The target is a bacterial DUF304 domain-containing protein: MVFMGFQTSHAKIGYSRYEFGKIFQIYSQNVYAGLFRDFSFTEINGQFFISFREEAGKTPLITVEKRRLGPDTNLFVATTPGPKGQPVEIVRSEKIDLFAERLKDEINEMRENKTHSGLRVVS

The starting binder is a nanobody: QLQLVESGGGLVQAGGSMRLSCAASGFIGNYATGWHRQAPGKQRELVAKIRFEGASYDDSVKGRFTISRDNTKNTVYLQMNSLKVEDTAVYYCAAIRYYIRSEYTYWGQGTQVTVSS

Co-folded model of the target and the binder:
Amino acid sequence: MVFMGFQTSHAKIGYSRYEFGKIFQIYSQNVYAGLFRDFSFTEINGQFFISFREEAGKTPLITVEKRRLGPDTNLFVATTPGPKGQPVEIVRSEKIDLFAERLKDEINEMRENKTHSGLRVVS
Amino acid sequence: QLQLVESGGGLVQAGGSMRLSCAASGFIGNYATGWHRQAPGKQRELVAKIRFEGASYDDSVKGRFTISRDNTKNTVYLQMNSLKVEDTAVYYCAAIRYYIRSEYTYWGQGTQVTVSS
Repeated sequence: MVFMGFQTSHAKIGYSRYEFGKIFQIYSQNVYAGLFRDFSFTEINGQFFISFREEAGKTPLITVEKRRLGPDTNLFVATTPGPKGQPVEIVRSEKIDLFAERLKDEINEMRENKTHSGLRVVS
Repeated sequence: QLQLVESGGGLVQAGGSMRLSCAASGFIGNYATGWHRQAPGKQRELVAKIRFEGASYDDSVKGRFTISRDNTKNTVYLQMNSLKVEDTAVYYCAAIRYYIRSEYTYWGQGTQVTVSS
């Protein structure tokens, strides 16, 4: 049920199958590195948010949002909690492939610099 | 490691204009970038900052200074118009990288701006 809203057409459907697949691939690539253990999809007032969490029930480490800018134009935005817990945009793009590439690169840097992000380093 | 090098400072008469440049050693498109200044005997203060959605300014420079960024050249600019003696300071370029629940700031070495009457 959670992912059935990706299929088609109406205001209820936020992500295409291709878009969701690209985003999920980023999550799955980082599960084995120990960064994320929970992937969730949430609809709030017709908007769809995808969250990558360290654990279920915790505040998301990465939140992905798709915003409509116009009839044929959407914007993908990724945020992370900043130093005071405030959401900070870290990636934005109108093109899903570029968005996914940039988000993957950003998460890779965060993983390699865990001491800066407050994450524990696992050797 | 990101390195930042400022240029364009010098001596200018009050009422004049000057443009500072900050060259980054790598891609800065994902950074929040900005300019700080430190006058003799004073603490370093934020002057202008530019992010994805736009620019913000300290009240003392609003309407006179304009920050901009060219991501293809990895360069941040500060256009300073209607300069006043109190704008005299060392100007530092800064780039902020956000991490989960933290941040790291890269600083340049600074460039002197001196405004004479």

The site spans target strands carrying L61, P81 and V88 to R92, the loop residue P83, and a helical face including E106, M110 and N113. The nanobody meets it mainly through its CDR2 and CDR3 loops. Numbering runs sequentially along each chain, without an antibody scheme.

Each step changes the best binder so far, called the parent sequence. All structures and binding outcomes here are computed, not measured.

## Step 1: Positions 30, 100 and 101

What does N30T + I100F + R101G do?

Prediction: Binding weakens. In the parent sequence, N30 grazes target I90 and E106, I100 rests against target L61 and M110, and R101 shares a backbone hydrogen bond with target P81. The variant cannot be placed reliably, leaving the cause open.

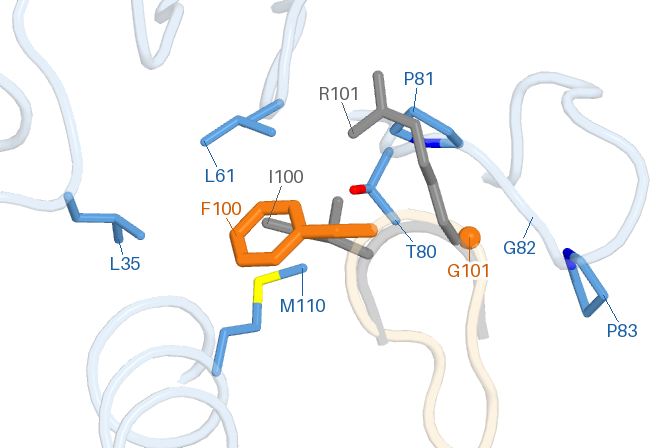
I100F and R101G near target L61, P81 and M110, with old side chains gray, new ones orange and target residues blue. Each close-up shows one of several predicted models, with close polar atoms joined by dashes; a bond that most other predictions lack is treated as absent in the text.

## Step 2: Two arginines

How does R51P + R97N fare?

Prediction: The calculation strongly disfavors it. Asparagine cannot keep R97's salt bridge to target E106. R51 only brushes target V88 and E89, but proline could distort CDR2. No dependable complex emerges to separate these possibilities.

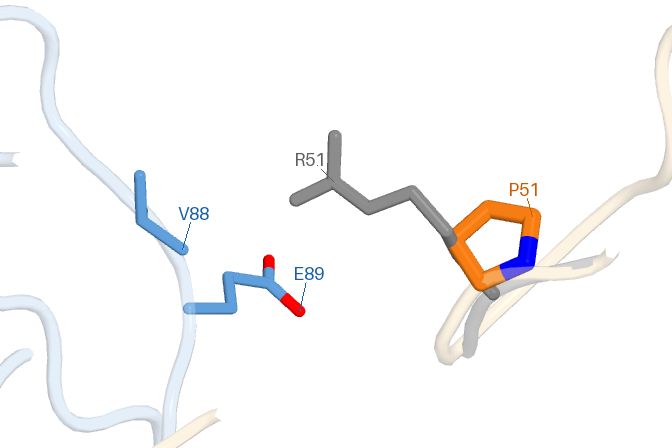
R51P laid onto the parent's pose, beside target V88 and E89.

## Step 3: Two tyrosines

What follows from Y98L + Y104G?

Prediction: The complex is greatly destabilized, and its geometry becomes uncertain. Y98 lies against target P83 and V88, which leucine may cover poorly. Y104 has no steady contact, though glycine could loosen CDR3.

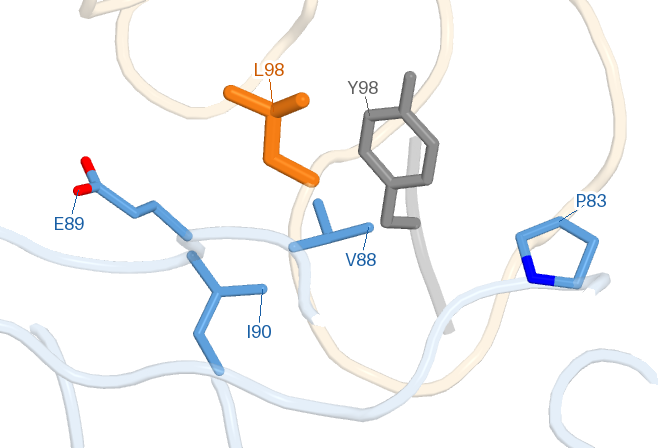
Y98L overlaid on the parent's pose, near target P83 and V88.

## Step 4: Positions 52 and 102

How does F52L + S102G affect binding?

Prediction: Binding is severely impaired, with no convincing placement. The pair removes a ring resting on target E89, I90 and R92, and a serine that skims the target. Lost packing or added flexibility could be responsible.

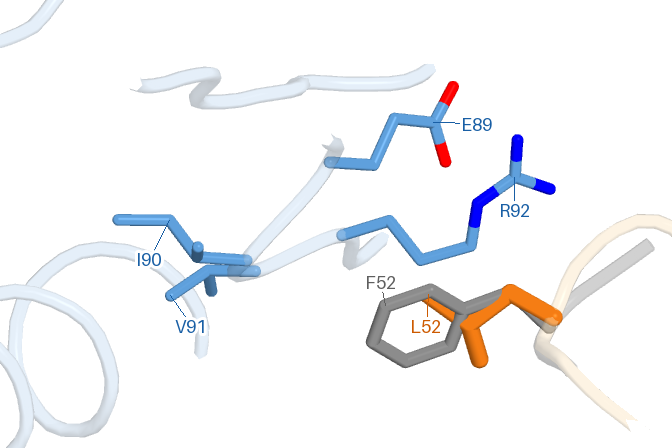
F52L on the parent's pose, beside target E89 to R92.

## Step 5: Threonine and proline

What about I100T + Y104P?

Prediction: Binding weakens sharply. Threonine offers less hydrophobic surface than I100 does to target L61 and M110, while proline may bend CDR3 unfavorably. The modelled complex is too uncertain to confirm either idea.

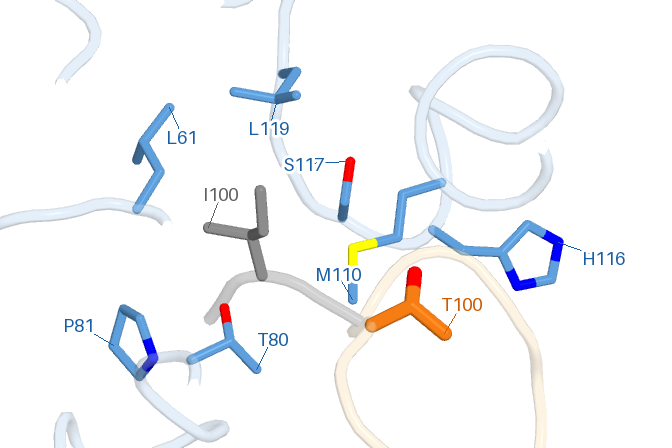
I100T superimposed on the parent's pose, near target L61 and M110.

## Step 6: Rearranging charges

What happens with R51H + S102D + E103S?

Prediction: Binding improves, and this becomes the parent sequence. H51 hydrogen-bonds to the backbone of target E89, which arginine only grazed. D102 gains a salt bridge to target R120, and S103 keeps the contact with target P83. Binder E53 also no longer sits close to target E89, plausibly easing repulsion, although binder R97 loses its packing against target E109.

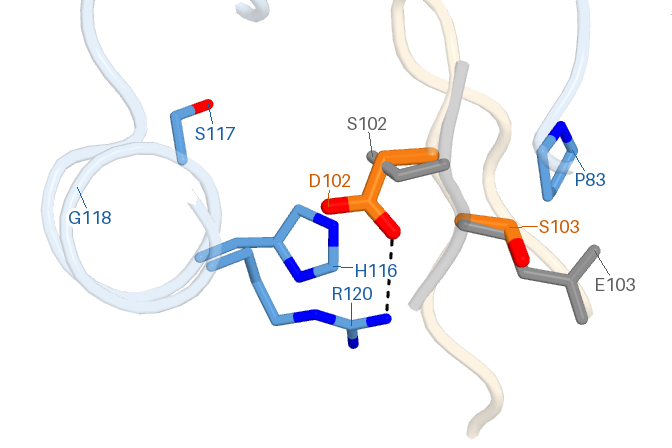
S102D and E103S with target P83 and R120.

## Step 7: Phenylalanine and valine

How does I100F + Y104V compare?

Prediction: The complex is stabilized, and both changes carry forward. F100 keeps target L61 and M110 and also reaches L35 and I62, suggesting that the ring fills this hydrophobic patch better. Binder R101 gains a salt bridge to target E54 and a hydrogen bond to target T59's backbone. Position 104 still lacks a steady contact.

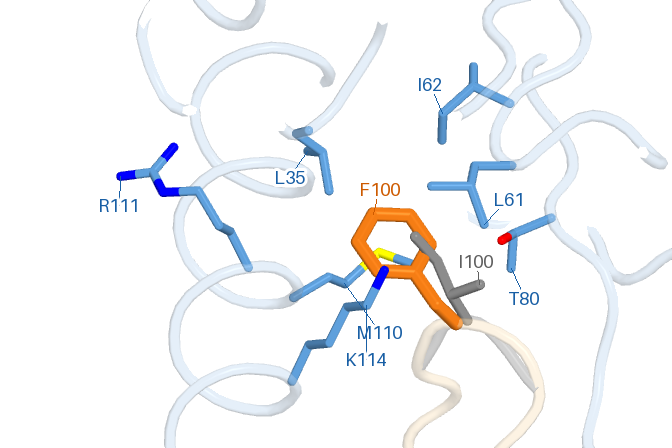
I100F among target L35, L61, I62 and M110.

## Step 8: Three adjacent rings

What does Y98W + Y99L + F100Y bring?

Prediction: The calculation disfavors it. W98 retains its target partners, and L99 adds target E109. Y100, however, loses target L35, I62 and M110 while gaining P81, perhaps because its hydroxyl suits the hydrophobic patch poorly. Binder R101 also loses its links to target E54 and T59.

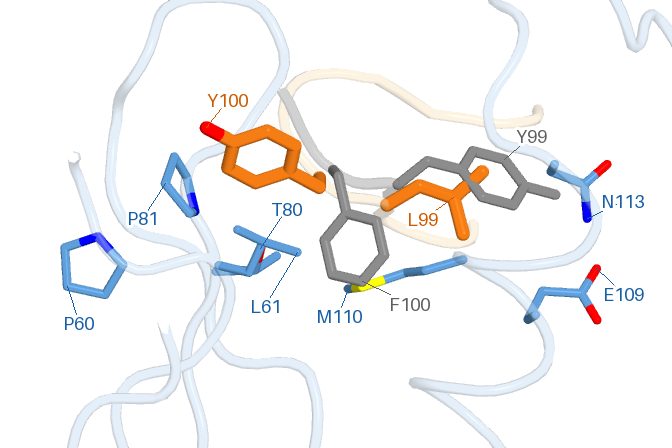
F100Y and Y99L near target L61, P81, E109 and M110.

## Step 9: Positions 30 and 101

Where does N30T + R101G lead?

Prediction: Binding is greatly impaired. T30 touches target E106 without asparagine's hydrogen bond. G101 preserves the backbone bond to target P81 but gives up arginine's packing there and its links to target E54 and T59. Either change could matter.

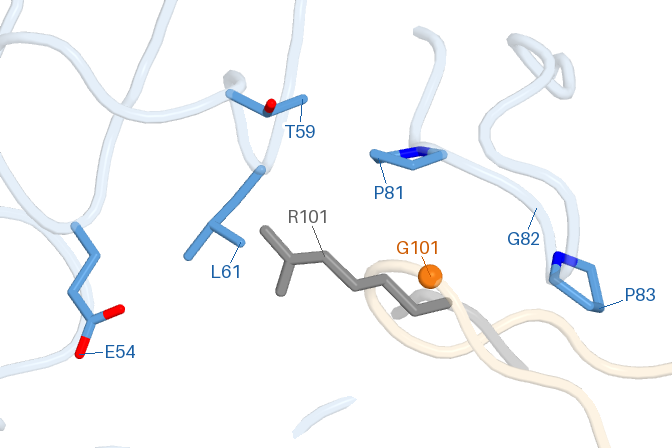
R101G with target E54, T59 and P81.

## Step 10: Positions 31 and 101

And Y31L + R101G?

Prediction: Binding strengthens, giving a new parent sequence. G101 sheds the same contacts as before, and L31 merely grazes target E106, where tyrosine had no steady contact. Nearby, however, binder F27 now meets target R102, N30 hydrogen-bonds to target I90's backbone, and R97 packs against target E106. Leucine may help CDR1 settle. The arginine at 101 is evidently dispensable in this setting, which casts suspicion on N30T in step 9.

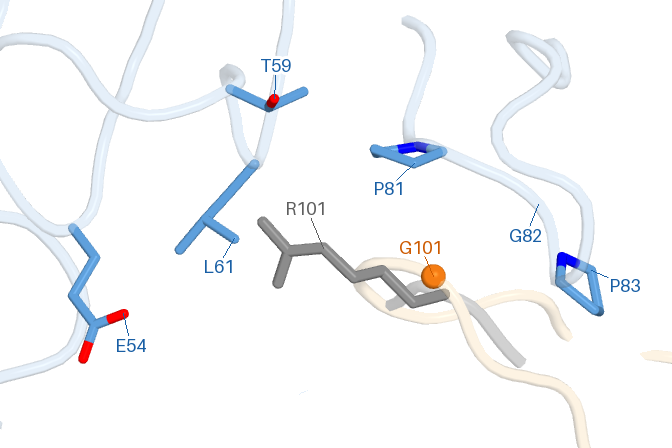
R101G beside target E54, T59, L61 and P81.

## Step 11: Positions 27, 98 and 101

What is the effect of F27V + Y98F + G101E?

Prediction: The complex is strongly destabilized and has no reliable geometry. Valine shrinks the side chain meeting target R102, phenylalanine removes a hydroxyl from the ring on target P83, and glutamate adds bulk and charge near target P81. Their effects cannot be separated.

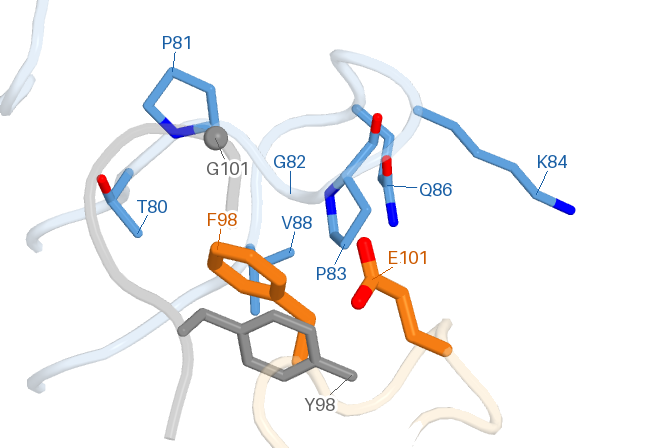
Y98F and G101E laid onto the parent's pose, near target P81, P83 and V88.

## Step 12: Two hydroxyls

How does F52Y + V104T turn out?

Prediction: Binding weakens. Y52 gains a hydrogen bond to target R92's backbone but loses target I90 and V91, suggesting that hydrophobic packing is worth more here. T104, like valine, only skims target N113.

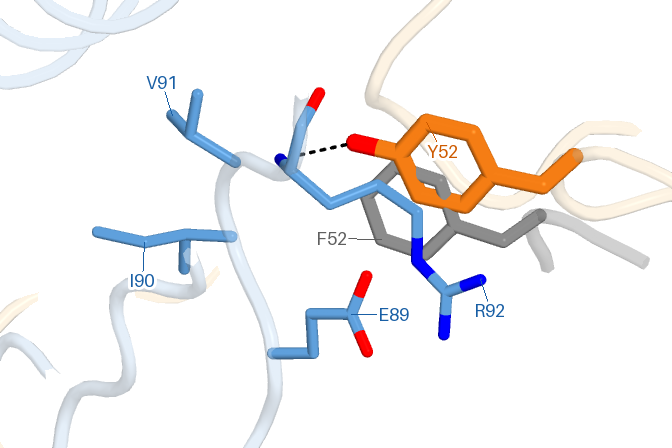
F52Y against target E89, I90, V91 and R92.

## Step 13: Two phenylalanines

What comes of F52N + F100V?

Prediction: The calculation heavily disfavors it and finds no trustworthy arrangement. In the parent sequence, F52 covers target E89 to R92 and F100 occupies the hydrophobic patch. The smaller replacements probably cannot span those surfaces.

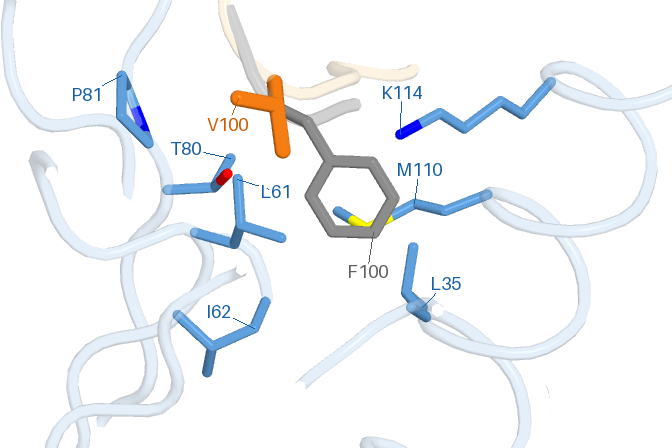
F100V with target L35, L61, I62 and M110.

## Step 14: Positions 30 and 102

What does N30T + D102G do to binding?

Prediction: Binding weakens markedly. T30 keeps a hydrogen bond to target E106, but the bond to target I90's backbone gives way to simple packing. Binder R97 also loses packing against target E106. Position 102 stays peripheral, though a second consecutive glycine may make CDR3 too flexible.

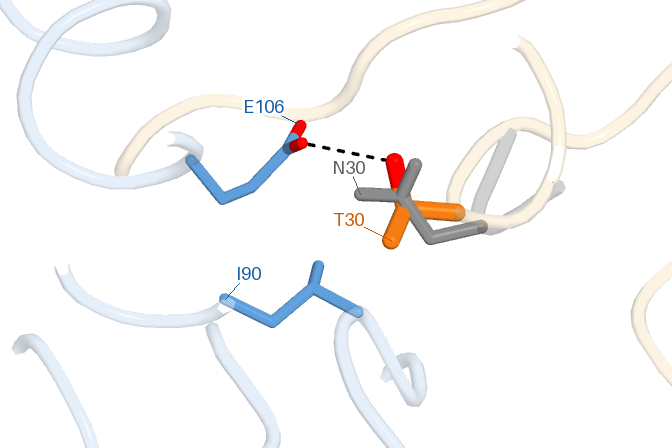
N30T beside target I90 and E106.

## Step 15: Neighbors in CDR3

How does G101S + D102F fare?

Prediction: Binding is severely impaired, with no credible placement. G101 bonds to target P81 through its backbone, and D102 hardly meets the target. Larger side chains might disturb this stretch, but the contacts do not settle the cause.

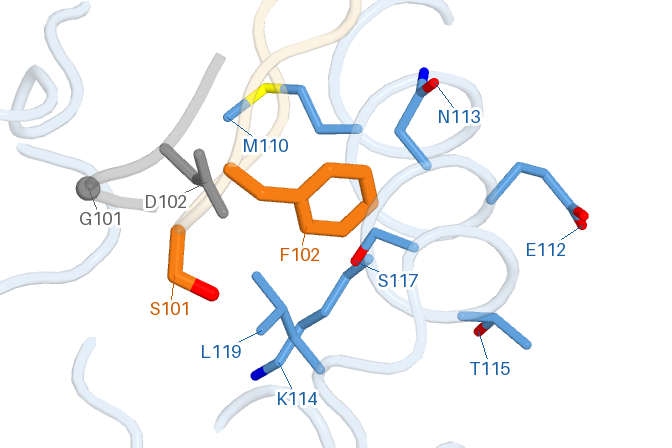
G101S and D102F overlaid on the parent's pose, with target M110, N113 and K114.

## Step 16: Two threonines

What happens with N30T + A55T?

Prediction: The complex is destabilized. T30 touches target I90 and V91 and still bonds to target E106, but again loses the backbone hydrogen bond. Position 55 has no steady contact before or after, making N30T the likelier cause.

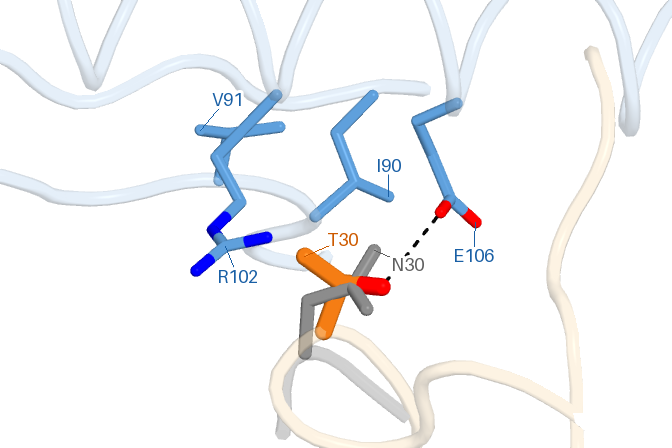
N30T near target I90, V91 and E106.

## Step 17: Lysine and proline

What about L31K + V104P?

Prediction: The calculation strongly disfavors it, yielding no dependable complex. L31 and V104 only brush target E106 and N113, respectively, so direct contacts explain little. As in step 5, proline may distort CDR3.

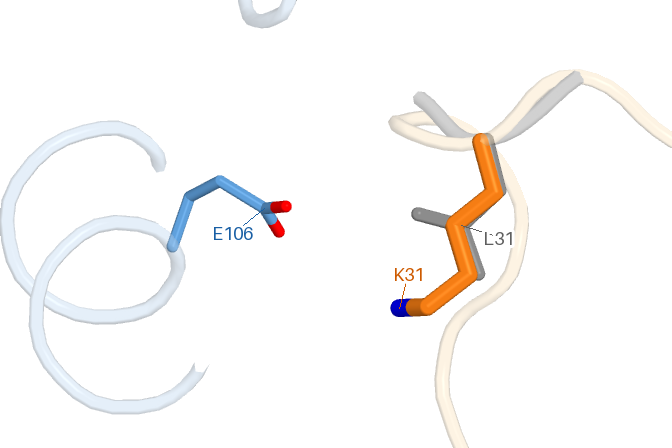
L31K on the parent's pose, beside target E106.

## Step 18: Aspartate and glycine

How does N30D + F100G compare?

Prediction: Binding weakens drastically, and the binder's placement is unresolved. Glycine deletes the ring from the hydrophobic patch, while aspartate could repel target E106, a hydrogen-bond partner of N30.

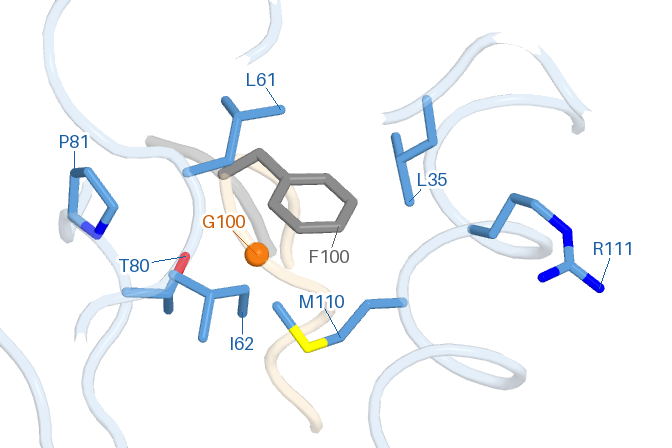
F100G superimposed on the parent's pose, among target L35, L61, I62 and M110.

## What this target wants

The best design comes from step 10 and is predicted to bind far better than the start. It carries Y31L + R51H + I100F + R101G + S102D + E103S + Y104V.

Its sequence is: QLQLVESGGGLVQAGGSMRLSCAASGFIGNLATGWHRQAPGKQRELVAKIHFEGASYDDSVKGRFTISRDNTKNTVYLQMNSLKVEDTAVYYCAAIRYYFGDSVTYWGQGTQVTVSS

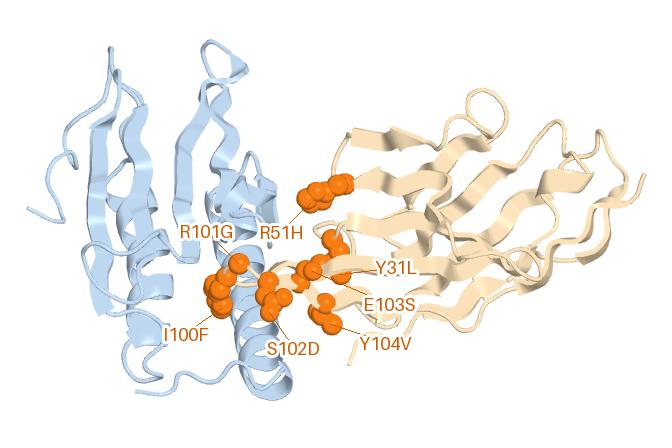
The final complex, with the target pale blue, the binder pale orange and changed side chains as orange spheres.

The predictions favor an aromatic core. Binder F100 covers target L35, L61, I62 and M110, while F52 lies along target E89 to R92. Binder Y98 rests on target P83 and V88, and Y99 on target M110, N113 and K114.

Around those rings, they favor well-matched polar groups. Binder N30 hydrogen-bonds to target E106 and the I90 backbone, and H51 to the target E89 backbone. Binder R97 pairs with acidic target E106 and E109, and E53 with target R92. At binder position 101, glycine can supply the backbone bond to target P81, at least alongside L31.

Disfavored designs include those with smaller or hydroxyl-bearing residues at binder positions 52 and 100, replacements for N30, R97 or Y98, or proline at 51 or 104. Because every change comes in combination, these preferences remain inferences about individual positions.